# Substitutions in a minibinder against a CheX-like protein

The target is a chemotaxis phosphatase CheX-like domain-containing protein from Pseudonocardiaceae.

Target sequence: MTNDVSTAVEVDLDMIAEQVWSAFLNGGEEETVFADTDSGAGVELAASVAMVGAYEGHLVVSCSHKASRDVASVLFAMEPDEVTPDDVGDALGELANVLGGNVKSVLPSPSQLSLPRVSATAHERWPGTVEVCRTVVRWRDEPYVVTLLSGGPGGSHNAQEA

Starting binder sequence: MLTIELRVKDPSGRTYLVRIELFPYKEELGIVRVRVKLYKIDEYGYLEYYGSRIIEVLLSEAVESAIEVALDIAEEAEAQQ

All structures are predicted, and every outcome is computed from their interfaces rather than measured.

## Tyrosine in place of Phe23, glutamate in place of Gln80

Problem: The binder's strand residue Phe23 rests against target Phe76, while its helix residue Gln80 grazes target Ser114 and Leu115. How do tyrosine and glutamate compare?

Solution: The candidate is expected to enhance affinity and becomes the reference, the design that subsequent candidates build on and are compared with. Tyr23 keeps the aromatic contact, and Glu80 packs against target Leu115 and hydrogen-bonds to its backbone. That bond may outweigh a lost salt bridge between binder Lys37 and target Asp90, though neither substitution is tested alone.

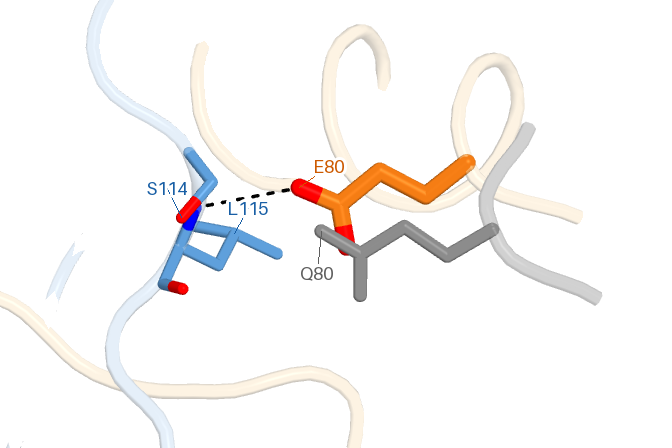
Glutamate in place of Gln80 beside target Ser114 and Leu115, with the old side chain gray, the new one orange and target residues blue. Dashes in these pictures mark polar contacts in a single prediction; only those that persist from model to model count as bonds in the text.

## Leucine in place of Lys26, arginine in place of Ile54, leucine in place of Ile73

Problem: In the binder, loop residue Lys26 has no stable contact, strand residue Ile54 meets target Phe76 and Glu94, and helix residue Ile73 meets target Leu115. What follows from changing all three?

Solution: The predicted effect is strongly negative, with no reliable binding arrangement. Arginine's charge may be unwelcome beside the target's aromatic ring, but the other substitutions could contribute.

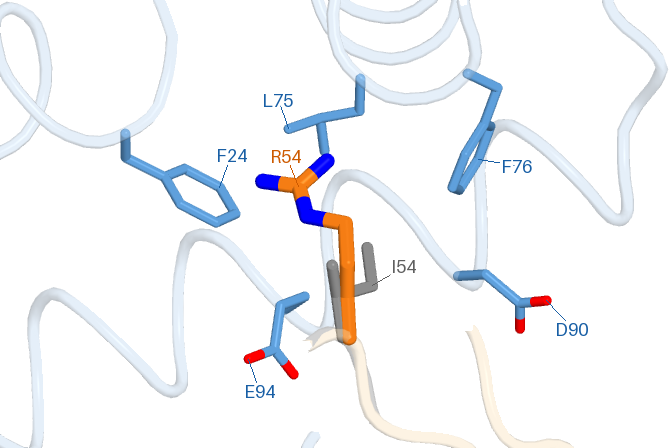
Arginine in place of Ile54, overlaid on the reference pose near target Phe76, Asp90 and Glu94.

## Arginine in place of Ser52, phenylalanine in place of Ile54

Problem: On the binder's fourth strand, Ser52 hydrogen-bonds to target Asp90, and Ile54 lies against target Phe76 and Glu94. How do larger side chains fare?

Solution: This candidate comes out far behind in the prediction and cannot be placed with confidence. Although arginine can pair with acids and phenylalanine with rings, their bulk may crowd this strand.

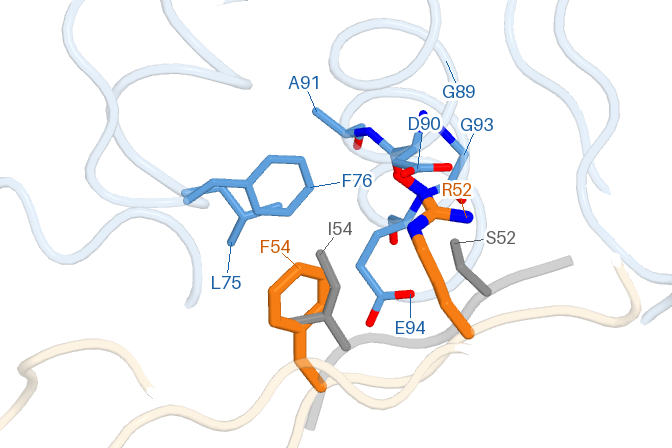
Arginine in place of Ser52 and phenylalanine in place of Ile54, near target Phe76, Asp90 and Glu94.

## Valine in place of Lys37, methionine in place of Glu76

Problem: Binder Lys37, on the third strand, brushes target Asp90, and binder Glu76, on the helix, contacts target Leu115. What happens when both become nonpolar?

Solution: The pair is expected to reduce affinity sharply, and the pose becomes uncertain. Removing a positive charge near the target's acids is one possible cause.

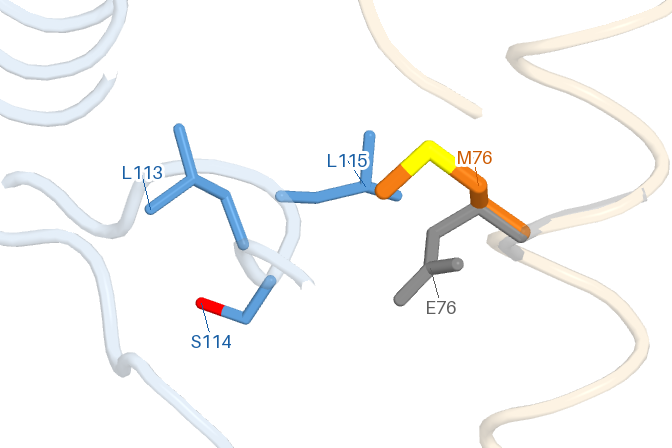
Methionine in place of Glu76, overlaid on the reference pose beside target Leu113, Ser114 and Leu115.

## Alanine in place of Tyr50, leucine in place of Ile73

Problem: Target Leu115 touches binder Ile73 and, lightly, the binder's strand residue Tyr50. What comes of removing the ring and rearranging the isoleucine's branch?

Solution: The substitutions are predicted to be very harmful, leaving no dependable pose. They may disturb packing around Leu115 or within the binder itself.

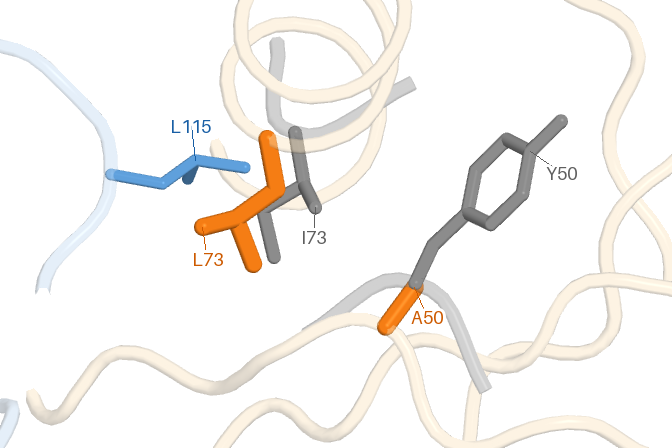
Leucine in place of Ile73 and alanine in place of Tyr50, near target Leu115.

## Leucine in place of Tyr25, methionine in place of Arg33

Problem: The binder's loop residue Tyr25 and strand residue Arg33 hydrogen-bond to the target backbone at Ala23 and Phe24, respectively. Arg33 also touches target Leu75. How do hydrophobic replacements compare?

Solution: They are expected to hurt. The binder shifts, with Leu25 against target Phe24 and Met33 against target Leu75 and Phe76. Both backbone bonds disappear, as do hydrogen bonds from binder Tyr49 and Glu80. The added packing apparently cannot compensate.

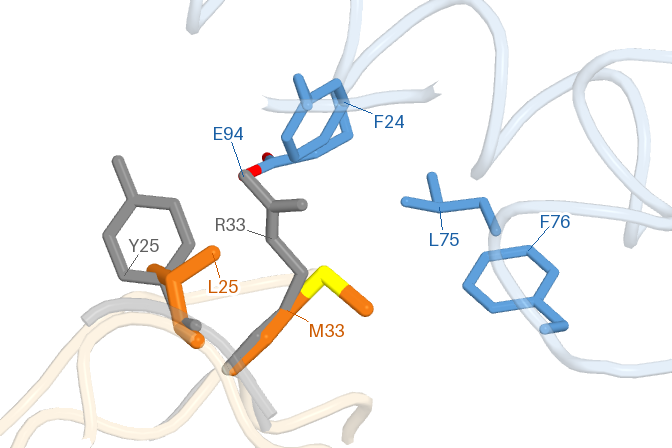
Methionine in place of Arg33 and leucine in place of Tyr25 near target Phe24, Leu75 and Phe76, with the old binder overlaid on the new pose.

## Valine in place of Ile73, glutamine in place of Glu76

Problem: Both binder helix residues sit against target Leu115. What is the effect of shortening one and neutralizing the other?

Solution: The candidate comes out ahead in the prediction and becomes the reference. Val73 only grazes Leu115, while Gln76 keeps its packing and hydrogen-bonds to the backbone of target Leu113. Binder Glu80 also gains contact with target Ser114. Unlike glutamate, glutamine can donate a hydrogen bond to a backbone carbonyl, which may contribute to the pair's advantage.

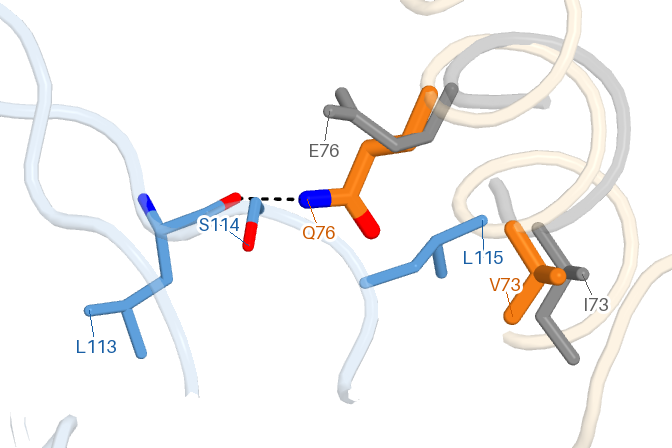
Glutamine in place of Glu76 and valine in place of Ile73, beside target Leu113, Ser114 and Leu115.

## Leucine in place of Tyr23, tyrosine in place of Arg35, lysine in place of Ile54

Problem: All three binder strand residues touch target Phe76. Arg35 also forms salt bridges with target Asp87 and Asp90, and Ile54 contacts target Glu94. How does this combination fare?

Solution: It is expected to reduce affinity greatly, and no trustworthy pose emerges. Tyrosine cannot replace arginine's salt bridges, and the packing around Phe76 probably suffers too.

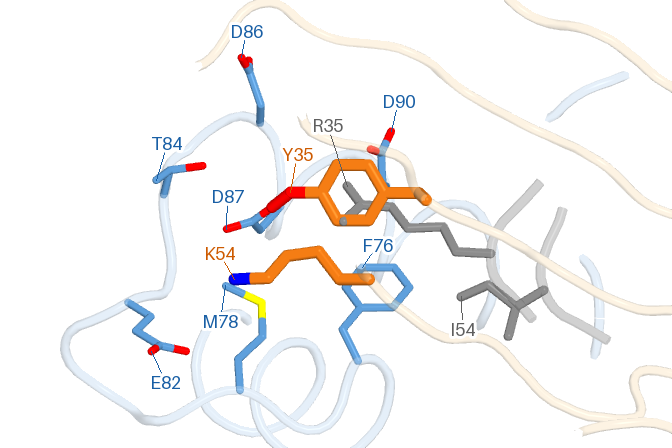
Tyrosine in place of Arg35 and lysine in place of Ile54, near target Phe76, Asp87 and Asp90.

## Alanine in place of Ser52

Problem: Binder Ser52 hydrogen-bonds to Asp90 on a target helix. What does removing its hydroxyl do?

Solution: The substitution is predicted to be helpful and joins the reference. Ala52 packs against Asp90, and binder Tyr49, Arg53 and Ile54 gain packing with target Asp90, Glu94 and Phe24, respectively. A snugger fit along the strand seems to be worth more than the hydrogen bond.

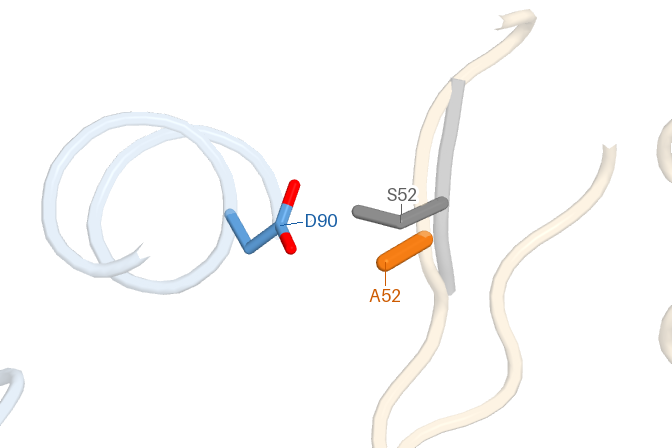
Alanine in place of Ser52, beside target Asp90.

## Arginine in place of Lys26, glutamate in place of Lys37, proline in place of Arg53

Problem: Binder Lys26 now touches target Gly27, Lys37 skims target Asp90, and strand residue Arg53 meets target Glu94 and Asn97. What do these replacements bring?

Solution: They are expected to hurt badly, and the binder's placement is unresolved. Proline may disrupt the strand's backbone hydrogen bonding, while glutamate may repel Asp90.

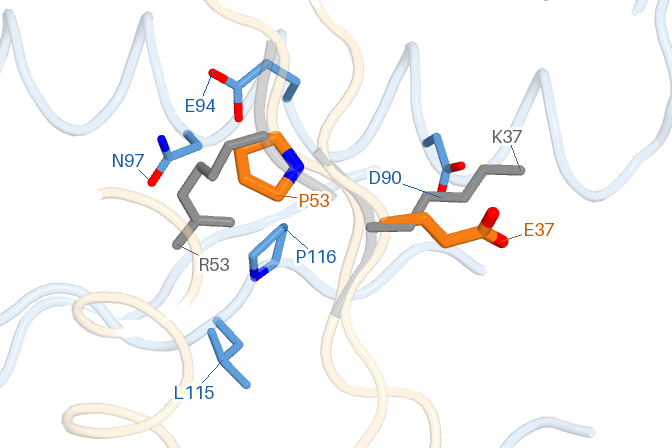
Proline in place of Arg53 and glutamate in place of Lys37, overlaid on the reference pose near target Asp90, Glu94 and Asn97.

## Glutamate in place of Leu2, arginine in place of Tyr50

Problem: Binder Leu2, on the first strand, has no persistent target contact, and Tyr50 just reaches target Leu115. What happens when both become charged?

Solution: The pair is predicted to be harmless but offers no gain, so the reference stands. Glu2 stays out of contact and Arg50 grazes Leu115, suggesting peripheral roles, although binder Tyr49 and Arg53 lose some packing.

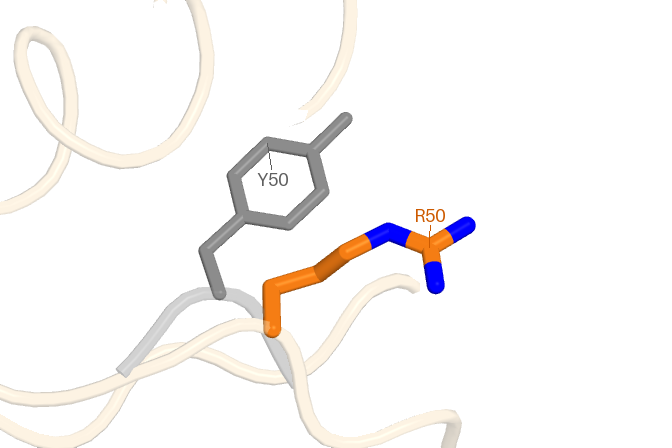
Arginine in place of Tyr50, with no target residue near enough to draw.

## Glycine in place of Lys26, isoleucine in place of Ala52

Problem: Binder Lys26 lies against target Gly27, and Ala52 against target Asp90. What results from shrinking the first and enlarging the second?

Solution: The candidate comes out far behind in the prediction. Ile52 reaches target Asp90 and Glu94, but Gly26 loses contact, and binder Pro24, Arg35 and Tyr49 lose packing with target Ala77, Asp87 and Asp90, respectively. Isoleucine may wedge the surfaces apart, or glycine may loosen the loop.

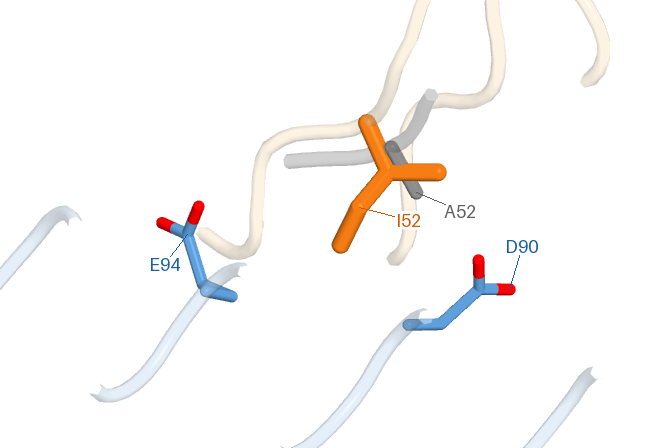
Isoleucine in place of Ala52, beside target Asp90 and Glu94.

## Valine in place of Thr3, lysine in place of Tyr49, glycine in place of Ala70

Problem: Binder Tyr49, on the fourth strand, touches and hydrogen-bonds to target Asp90. The binder's strand residue Thr3 and helix residue Ala70 lack stable target contacts. How does this candidate compare?

Solution: The predicted effect is positive, and all three substitutions enter the reference. Lys49 forms salt bridges with target Asp86 and Asp90, and binder Arg35 and Lys37 also pair with Asp86. This charge matching plausibly outweighs lost contacts with target Glu94 and Ser114, though lysine's contribution is not isolated.

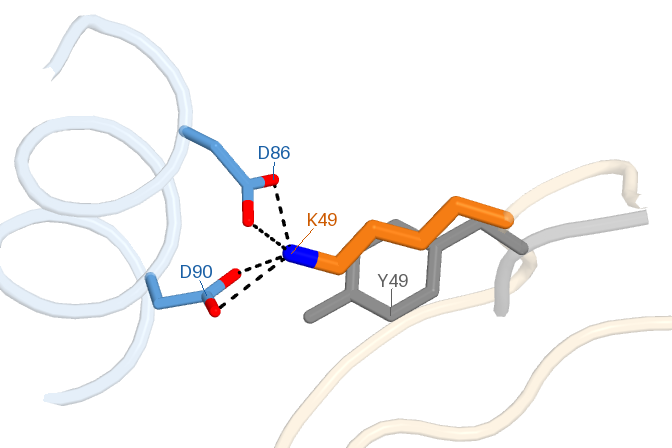
Lysine in place of Tyr49, beside target Asp86 and Asp90.

## Glutamate in place of Arg35, arginine in place of Lys37

Problem: Binder Arg35 touches target Phe76 and forms salt bridges with target Asp86, Asp87 and Asp90, while binder Lys37 pairs with Asp86. What if one charge is reversed and the other preserved?

Solution: The combination is predicted to be severely harmful, with no convincing pose. Glutamate probably repels the aspartates, and arginine at position 37 does not appear to compensate.

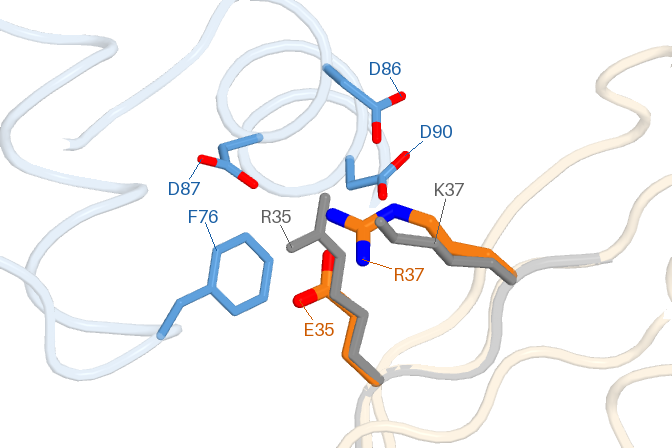
Glutamate in place of Arg35 and arginine in place of Lys37, overlaid on the reference pose near target Phe76, Asp86, Asp87 and Asp90.

## Isoleucine in place of Leu38

Problem: Binder Leu38, on the third strand, makes no lasting target contact. What does its isomer do?

Solution: The predicted effect is neutral, and the reference is retained. Ile38 also stays out of contact, which likely explains the result.

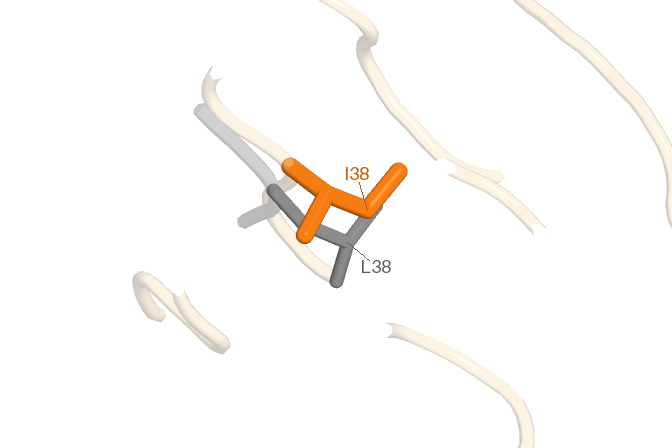
Isoleucine in place of Leu38, with no target residue near enough to draw.

## What this target wants from a binder

The best design is the reference that introduces Lys49. It carries Val3, Tyr23, Lys49, Ala52, Gly70, Val73, Gln76 and Glu80, and comes out far ahead of the start in the prediction, with a confidently modelled interface.

Final binder sequence: MLVIELRVKDPSGRTYLVRIELYPYKEELGIVRVRVKLYKIDEYGYLEKYGARIIEVLLSEAVESAIEVGLDVAEQAEAEQ

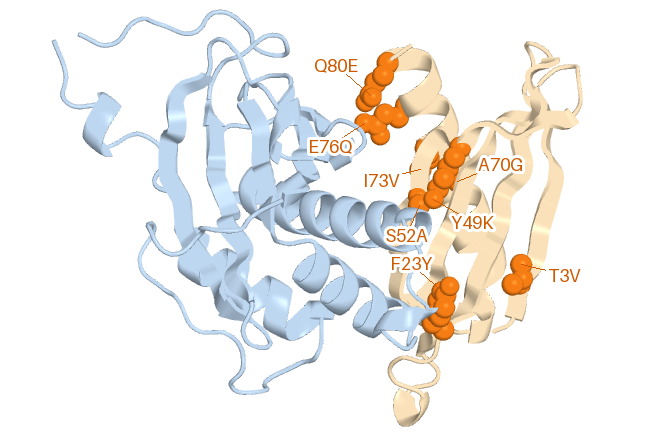
The final complex, with the target pale blue, the binder pale orange and side chains that differ from the start as orange spheres.

The predictions favor positive side chains at binder positions 35, 37 and 49, facing target Asp86, Asp87 and Asp90, with a small alanine at binder position 52. Target Phe76 is met by an aromatic ring at binder position 23 and by binder Ile54 and Arg35.

They also favor hydrogen bonds to the target backbone: binder Tyr25 and Arg33 reach target Ala23 and Phe24, while binder Gln76 and Glu80 reach target Leu113 and Leu115.

In the binder, the predictions argue against losing the positive charge at 35 or 37, bulk at 52, proline at 53, charged or aromatic replacements at 54, and nonpolar replacements at 25 and 33. Each warning comes from combined substitutions, so individual blame remains uncertain.